Interviewer: The starting design is a 77-residue minibinder against an NlpC/P60 domain-containing protein.

Target: MKSIDALLDRKYDPEKYHCVHFLIEAADYIFGLDYSDSFVGLTTSLHETLRTSRLNAKQGRRINTPIDGTIILMTNANQSSHVGLFYCGRVLHLTEMGVHFLPLITIQRLYKRIRYYEPITHSKEPA

Starting design: MKKIKLFIFLIGGETKLSKEEVKELLRLAGFESYIDEIDYDEVYYDEDEIDEYPDYFLGSDIVTYNGKDYEVVISEQ

Backbone model:
Amino acid sequence: MKSIDALLDRKYDPEKYHCVHFLIEAADYIFGLDYSDSFVGLTTSLHETLRTSRLNAKQGRRINTPIDGTIILMTNANQSSHVGLFYCGRVLHLTEMGVHFLPLITIQRLYKRIRYYEPITHSKEPA
Amino acid sequence: MKKIKLFIFLIGGETKLSKEEVKELLRLAGFESYIDEIDYDEVYYDEDEIDEYPDYFLGSDIVTYNGKDYEVVISEQ
């Protein structure tokens, strides 16, 4: 199990480093997965980034049961949404309050709607 | 009477269901009390419709019907 300690000090910035940026960094760090293509338009608002990604099918297919590397989309009753990364039965995500690594059942209790997207397996091009 | 909106999503695919299939999903999800409140000509199958018309979520559940998993989302405007 790879430690996440190196990720714990990340700070939220709504324009420069939000939950989508953290998801991409964390997936690369933990799994060597490149999720950057799943989120077209990262320089726009989080809402538009997530909406565009769904419309262009850049994320993997929606699944019912998460596996390590699954993208978790968490939605509140007021329609605000966050993304996180499923790892070792927990969801790793960044909010305005900092980095969180909470059990899935806790996440299911905190949010009104939870969606799971199958990990996209793409080979990274050599630099 | 408050307007009740119903959204149905096939997990991993796209769908459109008959009125009777929609009613059965409502029963499976525990939303049978809403069966007579639904406008079955206005069932939404596109997630972007949720984002465009924000509503208060009344509940959601994932149910299995004919070997397929569906998310049933019910909200109130």
């Amino acid at each position: 199990m790879k430690s996440i300690d190196a990720l714990l000090d990340r700070k939220y910035d709504p324009e420069k480093y939000h939950c989508v940026h953290f998801l991409i960094e964390a997936a690369d760090y933990i799994f060597g997965l490149d999720y950057s293509d799943s989120f077209v338009g990262l320089t726009t608002s989080l809402h538009e980034t997530l909406r565009t990604s769904r419309l262009n099918a850049k994320q993997g297919r929606r699944i019912n049961t998460p596996i390590d590397g699954t993208i978790i989309l968490m939605t509140n009753a007021n329609q605000s949404s966050h993304v996180g990364l499923f790892y070792c039965g927990r969801v790793l995500h960044l909010t305005e309050m900092g980095v969180h690594f909470l059990p899935l059942i806790t996440i299911q209790r905190l949010y009104k709607r939870i969606r799971y997207y199958e990990p996209i397996t793409h080979s990274k091009e050599p630099a | 009477m408050k307007k009740i909106k119903l959204f149905i999503f096939l997990i991993g695919g796209e769908t459109k269901l008959s009125k009777e299939e929609v009613k059965e999903l409502l029963r499976l999800a525990g939303f049978e009390s809403y069966i007579d409140e639904i406008d079955y000509d206005e069932v939404y199958y596109d997630e972007d419709e949720i984002d465009e018309y924000p509503d208060y979520f009344l509940g959601s559940d994932i149910v299995t019907y004919n070997g397929k998993d569906y998310e049933v989302v019910i909200s109130e405007q």

How does it sit?

Designer: Every structure and binding verdict here comes from computation rather than experiment. The binder faces an arginine-rich surface. Its Glu47 and Glu71 form salt bridges with target Arg62 and Arg113, with Glu47 also reaching Arg115, while its Asp48 and Asp51 pair with target Arg54. Binder Ile11 lies against target Arg62, Ile63 and Asn64, and binder Tyr56 and Phe57 cover the area around target Ala77.

Interviewer: How would you categorise G12Y, Y56W and E71Q together?

Designer: Strongly affinity-reducing, by prediction. In the starting binder, loop residue Gly12 shares a backbone hydrogen bond with target Arg62, Tyr56 rests on target Ala77, and Glu71 pairs with the arginines. The variant has no reliable placement. Added bulk or lost charge could be responsible, but their effects can't be separated.

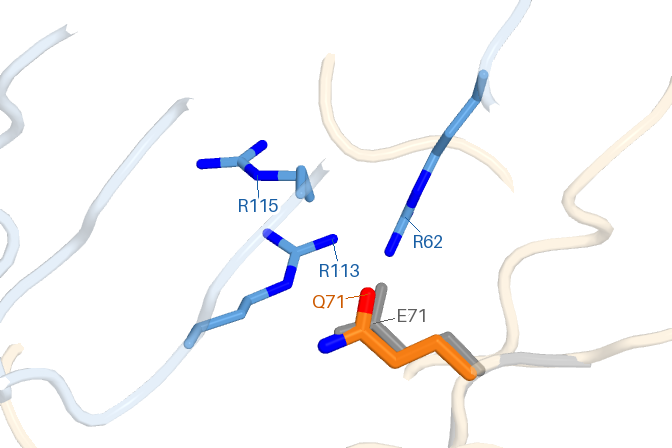
E71Q is shown near target Arg62, Arg113 and Arg115, with the old side chain gray, the new one orange and target residues blue. These views use one predicted model apiece and draw its polar contacts as dashes; only those that persist from model to model count as bonds in the text.

Interviewer: Do F57L and S60D weaken the interaction?

Designer: Yes, the predicted interaction is far weaker. On the binder's second strand, Phe57 contacts target Thr75, Ala77, Gln79 and Arg113, and Ser60 hydrogen-bonds to the backbone of target Lys112. The new contacts are uncertain. Leucine may fit poorly, or aspartate may be costly to shield from water.

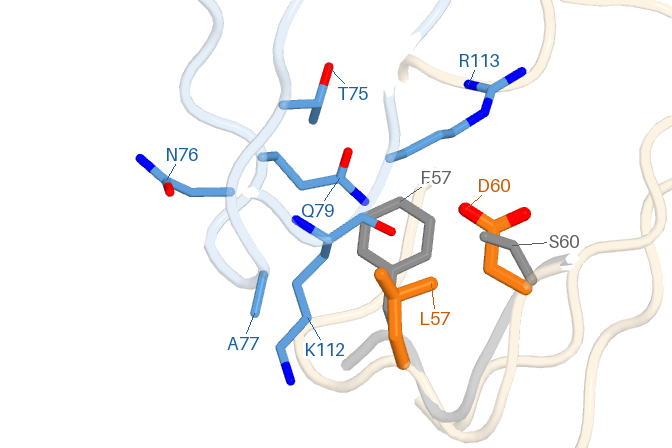
F57L and S60D are shown with target Thr75, Ala77, Gln79, Lys112 and Arg113.

Interviewer: Is F9W neutral as far as binding goes?

Designer: No, it's predicted to be detrimental. Phe9, on the binder's first strand, only grazes target Arg62 and Arg113. With tryptophan, no dependable binding arrangement emerges. The larger ring may crowd its neighbours, though such light contacts explain little.

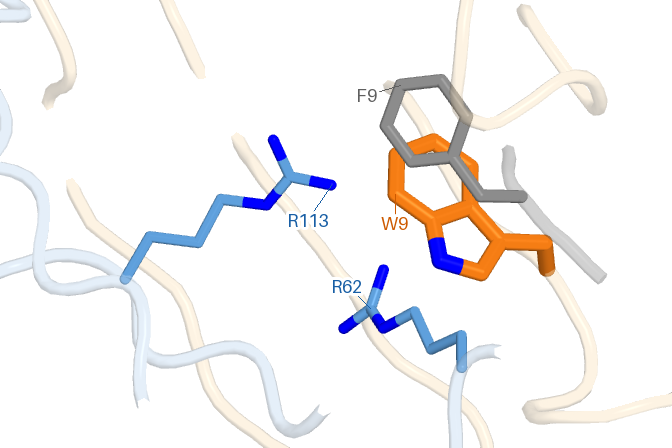
F9W is shown beside target Arg62 and Arg113.

Interviewer: Where do I11Q and E47R fall?

Designer: They sharply reduce predicted affinity, so the starting design remains the current lead. Glutamine puts a polar group where the binder's loop lies against target Arg62, Ile63 and Asn64. E47R, in the third helix, reverses a charge facing target Arg62, Arg113 and Arg115. Repulsion is plausible, but the variant's position is unresolved and either mutation could contribute.

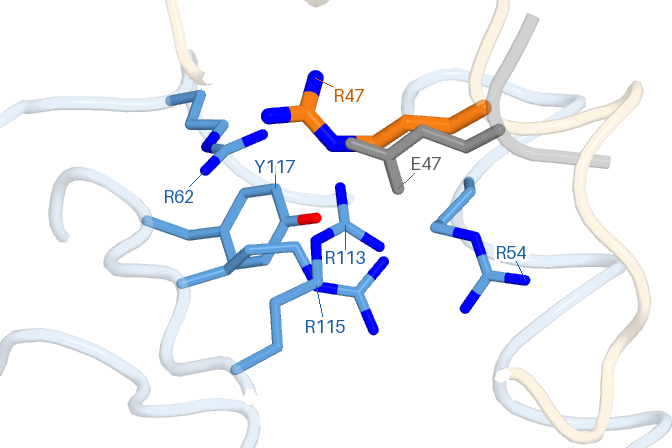
E47R is shown among target Arg54, Arg62, Arg113, Arg115 and Tyr117.

Interviewer: Does F57I weaken the interaction?

Designer: No, the modelled interaction tightens, and this becomes the current lead. Isoleucine gives up the ring's contact with target Thr75, keeps Ala77, Gln79 and Arg113, and adds Lys112. Its backbone now hydrogen-bonds to that of target Ala77, and binder Asp55 gains a backbone hydrogen bond with target Gln79. A compact, beta-branched side chain suits a strand and may let the chains approach more closely.

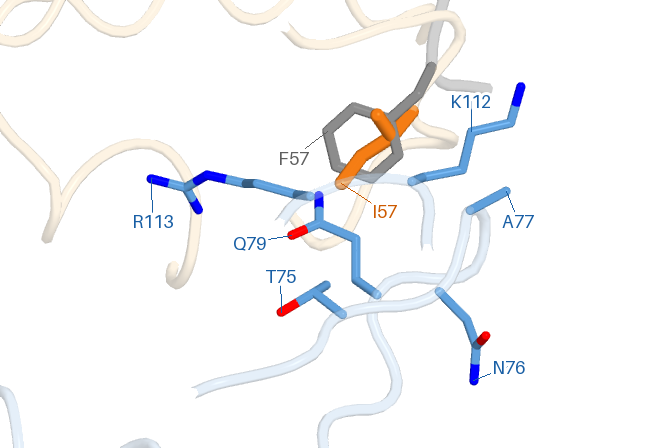
F57I is shown with target Thr75, Ala77, Gln79, Lys112 and Arg113.

Interviewer: Is I57E a neutral change?

Designer: No, it's computed to be highly detrimental. Binder Ile57 offers a nonpolar surface to target Ala77, Gln79, Lys112 and Arg113, whereas the glutamate design finds no convincing fit. Despite the positive charges nearby, this spot seems to favor hydrophobic packing, perhaps against the carbon stems of lysine and arginine. Ile57 stays.

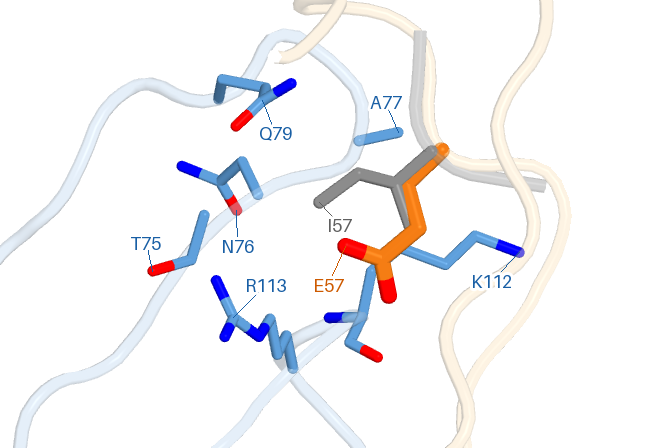
I57E is shown near target Ala77, Gln79, Lys112 and Arg113.

Interviewer: How would you classify G12A?

Designer: As strongly affinity-reducing in the prediction. In the current lead, Gly12 only brushes target Arg61 and Arg62, yet alanine leaves the complex poorly defined. The loop may need a backbone shape that favors glycine, or lack room for a side chain. Either would fit the earlier design containing G12Y.

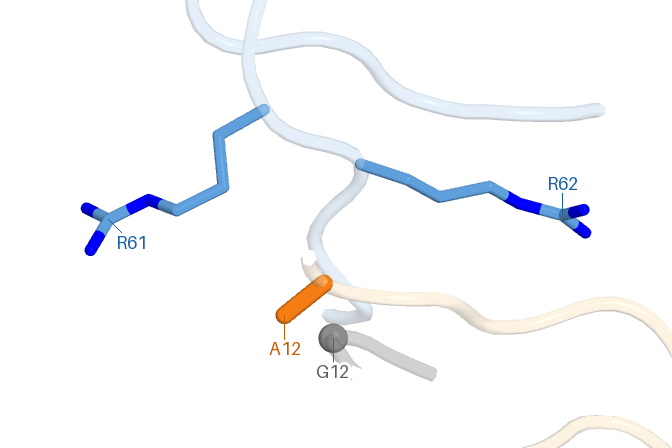
G12A is shown beside target Arg61 and Arg62.

Interviewer: Do I50L, Y56F and I62V loosen the interaction?

Designer: No, it's predicted to tighten, and all three enter the current lead. In the binder's third helix, Ile50 scarcely reaches target Gln79 and Arg113, while Leu50 makes a backbone hydrogen bond with Gln79 and leans on Arg113. On the second strand, Phe56 keeps tyrosine's contact with target Ala77, and Val62 skims target Asn64, where isoleucine has no lasting contact. Leucine's different branching may seat the helix better, but no single mutation can take the credit.

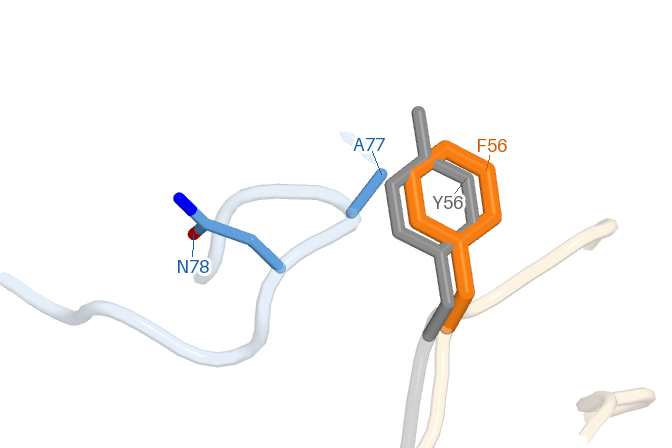
Y56F is shown with target Ala77 and Asn78.

Interviewer: Are D48E, L50M and E71K neutral together?

Designer: No, they're predicted to be very detrimental. In the binder's third helix, Asp48 touches target Leu55, and Leu50 engages target Gln79 and Arg113. On its third strand, Glu71 pairs with target Arg62 and Arg113. The variant can't be placed reliably. Lysine facing arginines is the obvious suspect, though the helix mutations may also matter.

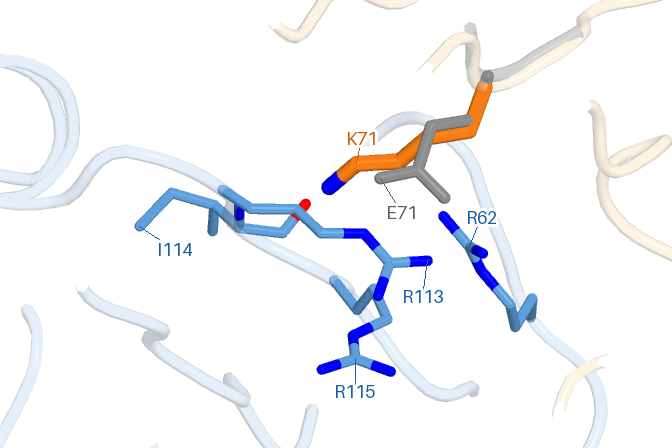
E71K is shown near target Arg62, Arg113, Ile114 and Arg115.

Interviewer: Which category does D61N belong in?

Designer: Affinity-neutral, as modelled. Neither aspartate nor asparagine at this second-strand position keeps a steady hold on the target, which probably explains why removing the charge matters little. The current lead keeps Asp61.

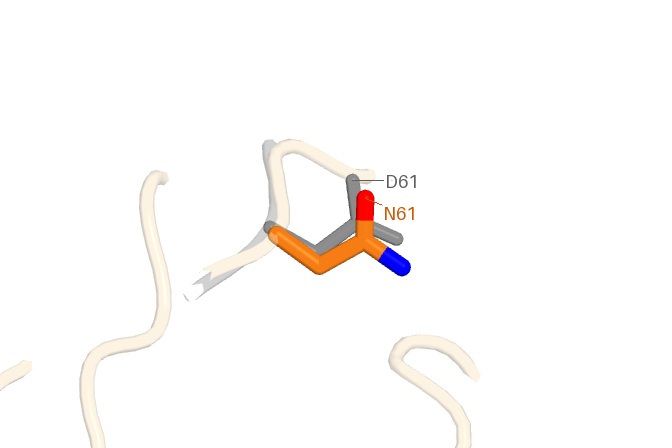
D61N is shown with no target residue close enough to be drawn.

Interviewer: Does E47D weaken the interaction?

Designer: Yes, it's expected to weaken it, so Glu47 stays. Aspartate in the binder's helix still forms salt bridges with target Arg62, Arg113 and Arg115, and binder Phe9 even gains packing against Arg113. The contacts don't explain the loss. Glutamate's longer reach or greater preference for helices might.

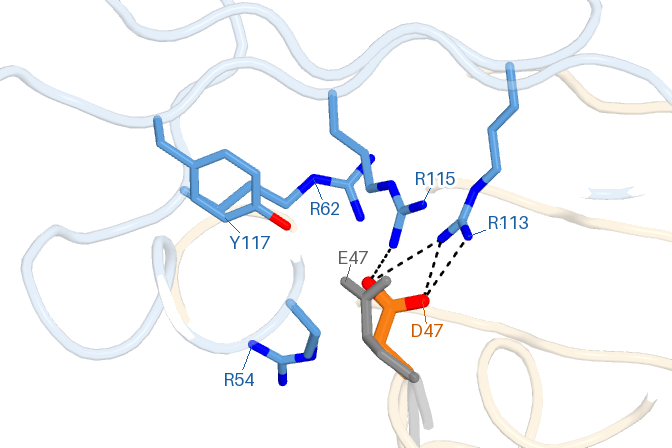
E47D is shown among target Arg54, Arg62, Arg113, Arg115 and Tyr117.

Interviewer: Are F9Q and E71Y neutral for binding?

Designer: No, the pair is computed to be severely detrimental. Binder Phe9 has only glancing contact with target Arg62 and Arg113, while binder Glu71 forms salt bridges with both. Where the new design sits is unclear. Tyrosine can't supply the negative charge, and glutamine may disturb the binder's own packing, so either could be to blame.

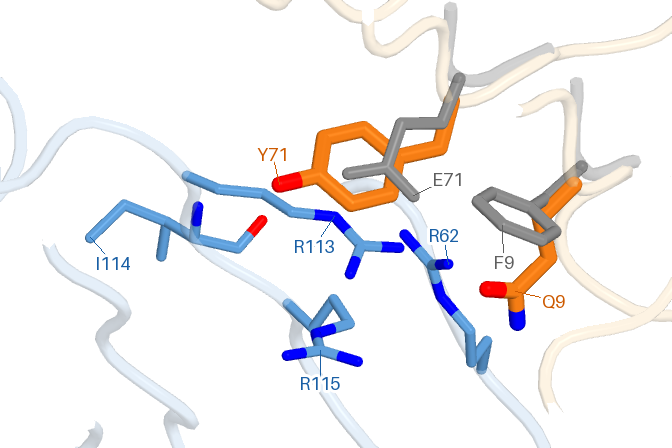
E71Y and F9Q are shown with target Arg62, Arg113, Ile114 and Arg115.

Interviewer: How would you categorise Y53S and S60A?

Designer: Affinity-enhancing, by prediction, and both join the current lead. In a binder loop, Tyr53 hardly meets target Gln79, whereas Ser53 hydrogen-bonds to it through both backbone and side chain. On the second strand, Ala60 rests against target Arg113 as serine does, and binder Glu71 adds packing on target Arg62. Smaller side chains may allow a snugger fit, though neither mutation is tested alone.

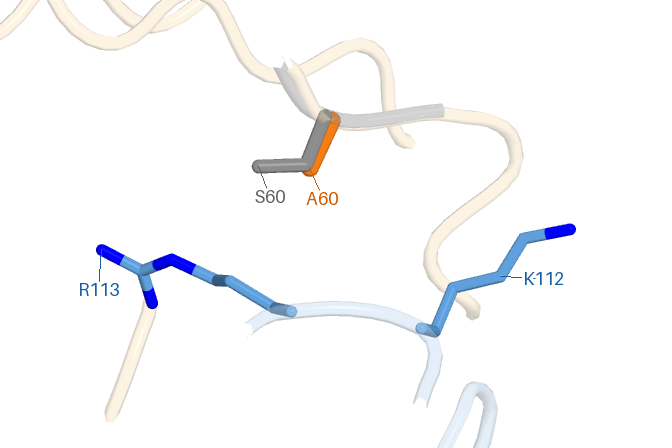
S60A is shown beside target Lys112 and Arg113.

Interviewer: Do F9W, E47W and V73D weaken the interaction?

Designer: Yes, the modelled interaction is far weaker. E47W removes the binder's acid facing target Arg62, Arg113 and Arg115. V73D puts a charge on the third strand, where valine lies against target Arg113, and F9W is already unfavorable alone in the starting design. No trustworthy arrangement appears, so crowding, lost salt bridges and lost packing all remain possible causes.

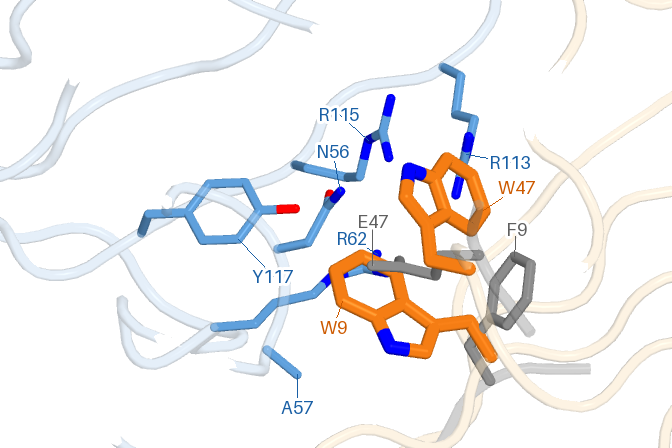
E47W and F9W are shown with target Asn56, Arg62, Arg113, Arg115 and Tyr117.

Interviewer: Is D69A a neutral change?

Designer: Yes, essentially neutral in the prediction. On the binder's third strand, Asp69 both touches target Asn64 and hydrogen-bonds to it. Alanine keeps the contact without the bond, which suggests the bond adds little, perhaps because water can replace it. The current lead keeps Asp69.

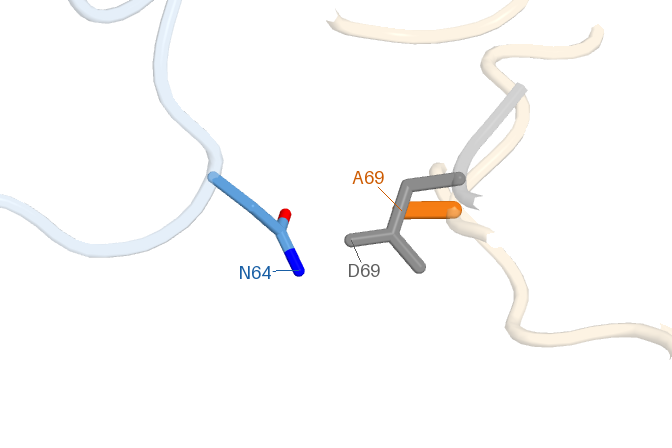
D69A is shown beside target Asn64.

Interviewer: Where does E52F fall?

Designer: It greatly reduces predicted affinity. Glu52, in the binder's third helix, only just reaches target Arg51, and the phenylalanine design has no well-defined position. So faint a contact doesn't account for the drop. Losing negative charge near a positive surface, or exposing a hydrophobic ring, might contribute.

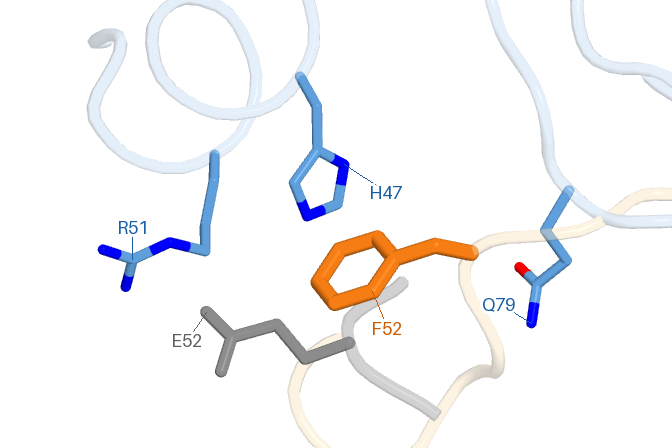
E52F is shown near target His47, Arg51 and Gln79.

Interviewer: Which design comes out best overall?

Designer: The one carrying I50L, Y53S, Y56F, F57I, S60A and I62V. It's predicted to bind far better than the start, with a confidently modelled interface.

Final design: MKKIKLFIFLIGGETKLSKEEVKELLRLAGFESYIDEIDYDEVYYDEDELDESPDFILGADVVTYNGKDYEVVISEQ

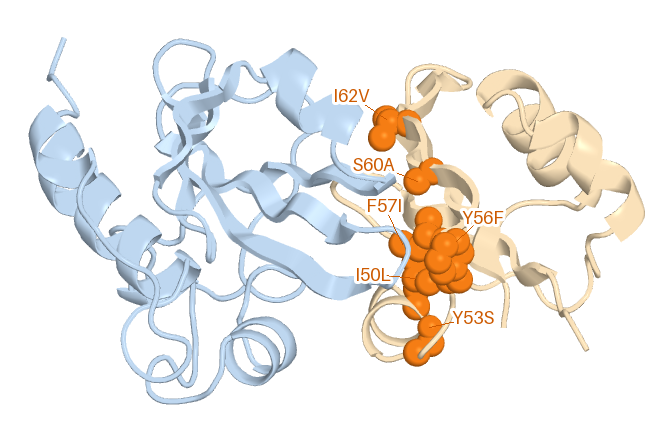
The whole final complex is shown with the target pale blue, the binder pale orange and the side chains that differ from the start as orange spheres.

Interviewer: What does this target want from a binder?

Designer: The predictions favor acids facing target Arg62, Arg113 and Arg115. Binder Glu47 reaches all three and does better than aspartate. Binder Glu71 pairs with the first two, and binder Asp51 ends up pairing with the last two.

They also favor nonpolar packing around those charges. Isoleucine at binder position 57 is the one gain traced to a single mutation. Binder Phe56 covers target Ala77 and Asn78, binder Ala60 and Val73 lie against target Arg113, and binder Ile11 rests along target Arg62 to Asn64. The improved designs also gather hydrogen bonds to target Gln79, from binder Leu50, Ser53 and Asp55.

On this evidence, keep glycine at binder position 12, and avoid tryptophan at 9, phenylalanine at 52 and glutamate at 57. Every design that removes the acid at 47 or 71 is predicted to bind far worse, though each carries other mutations too. Positions 61 and 69 look more forgiving, since each can lose its charge with little computed effect.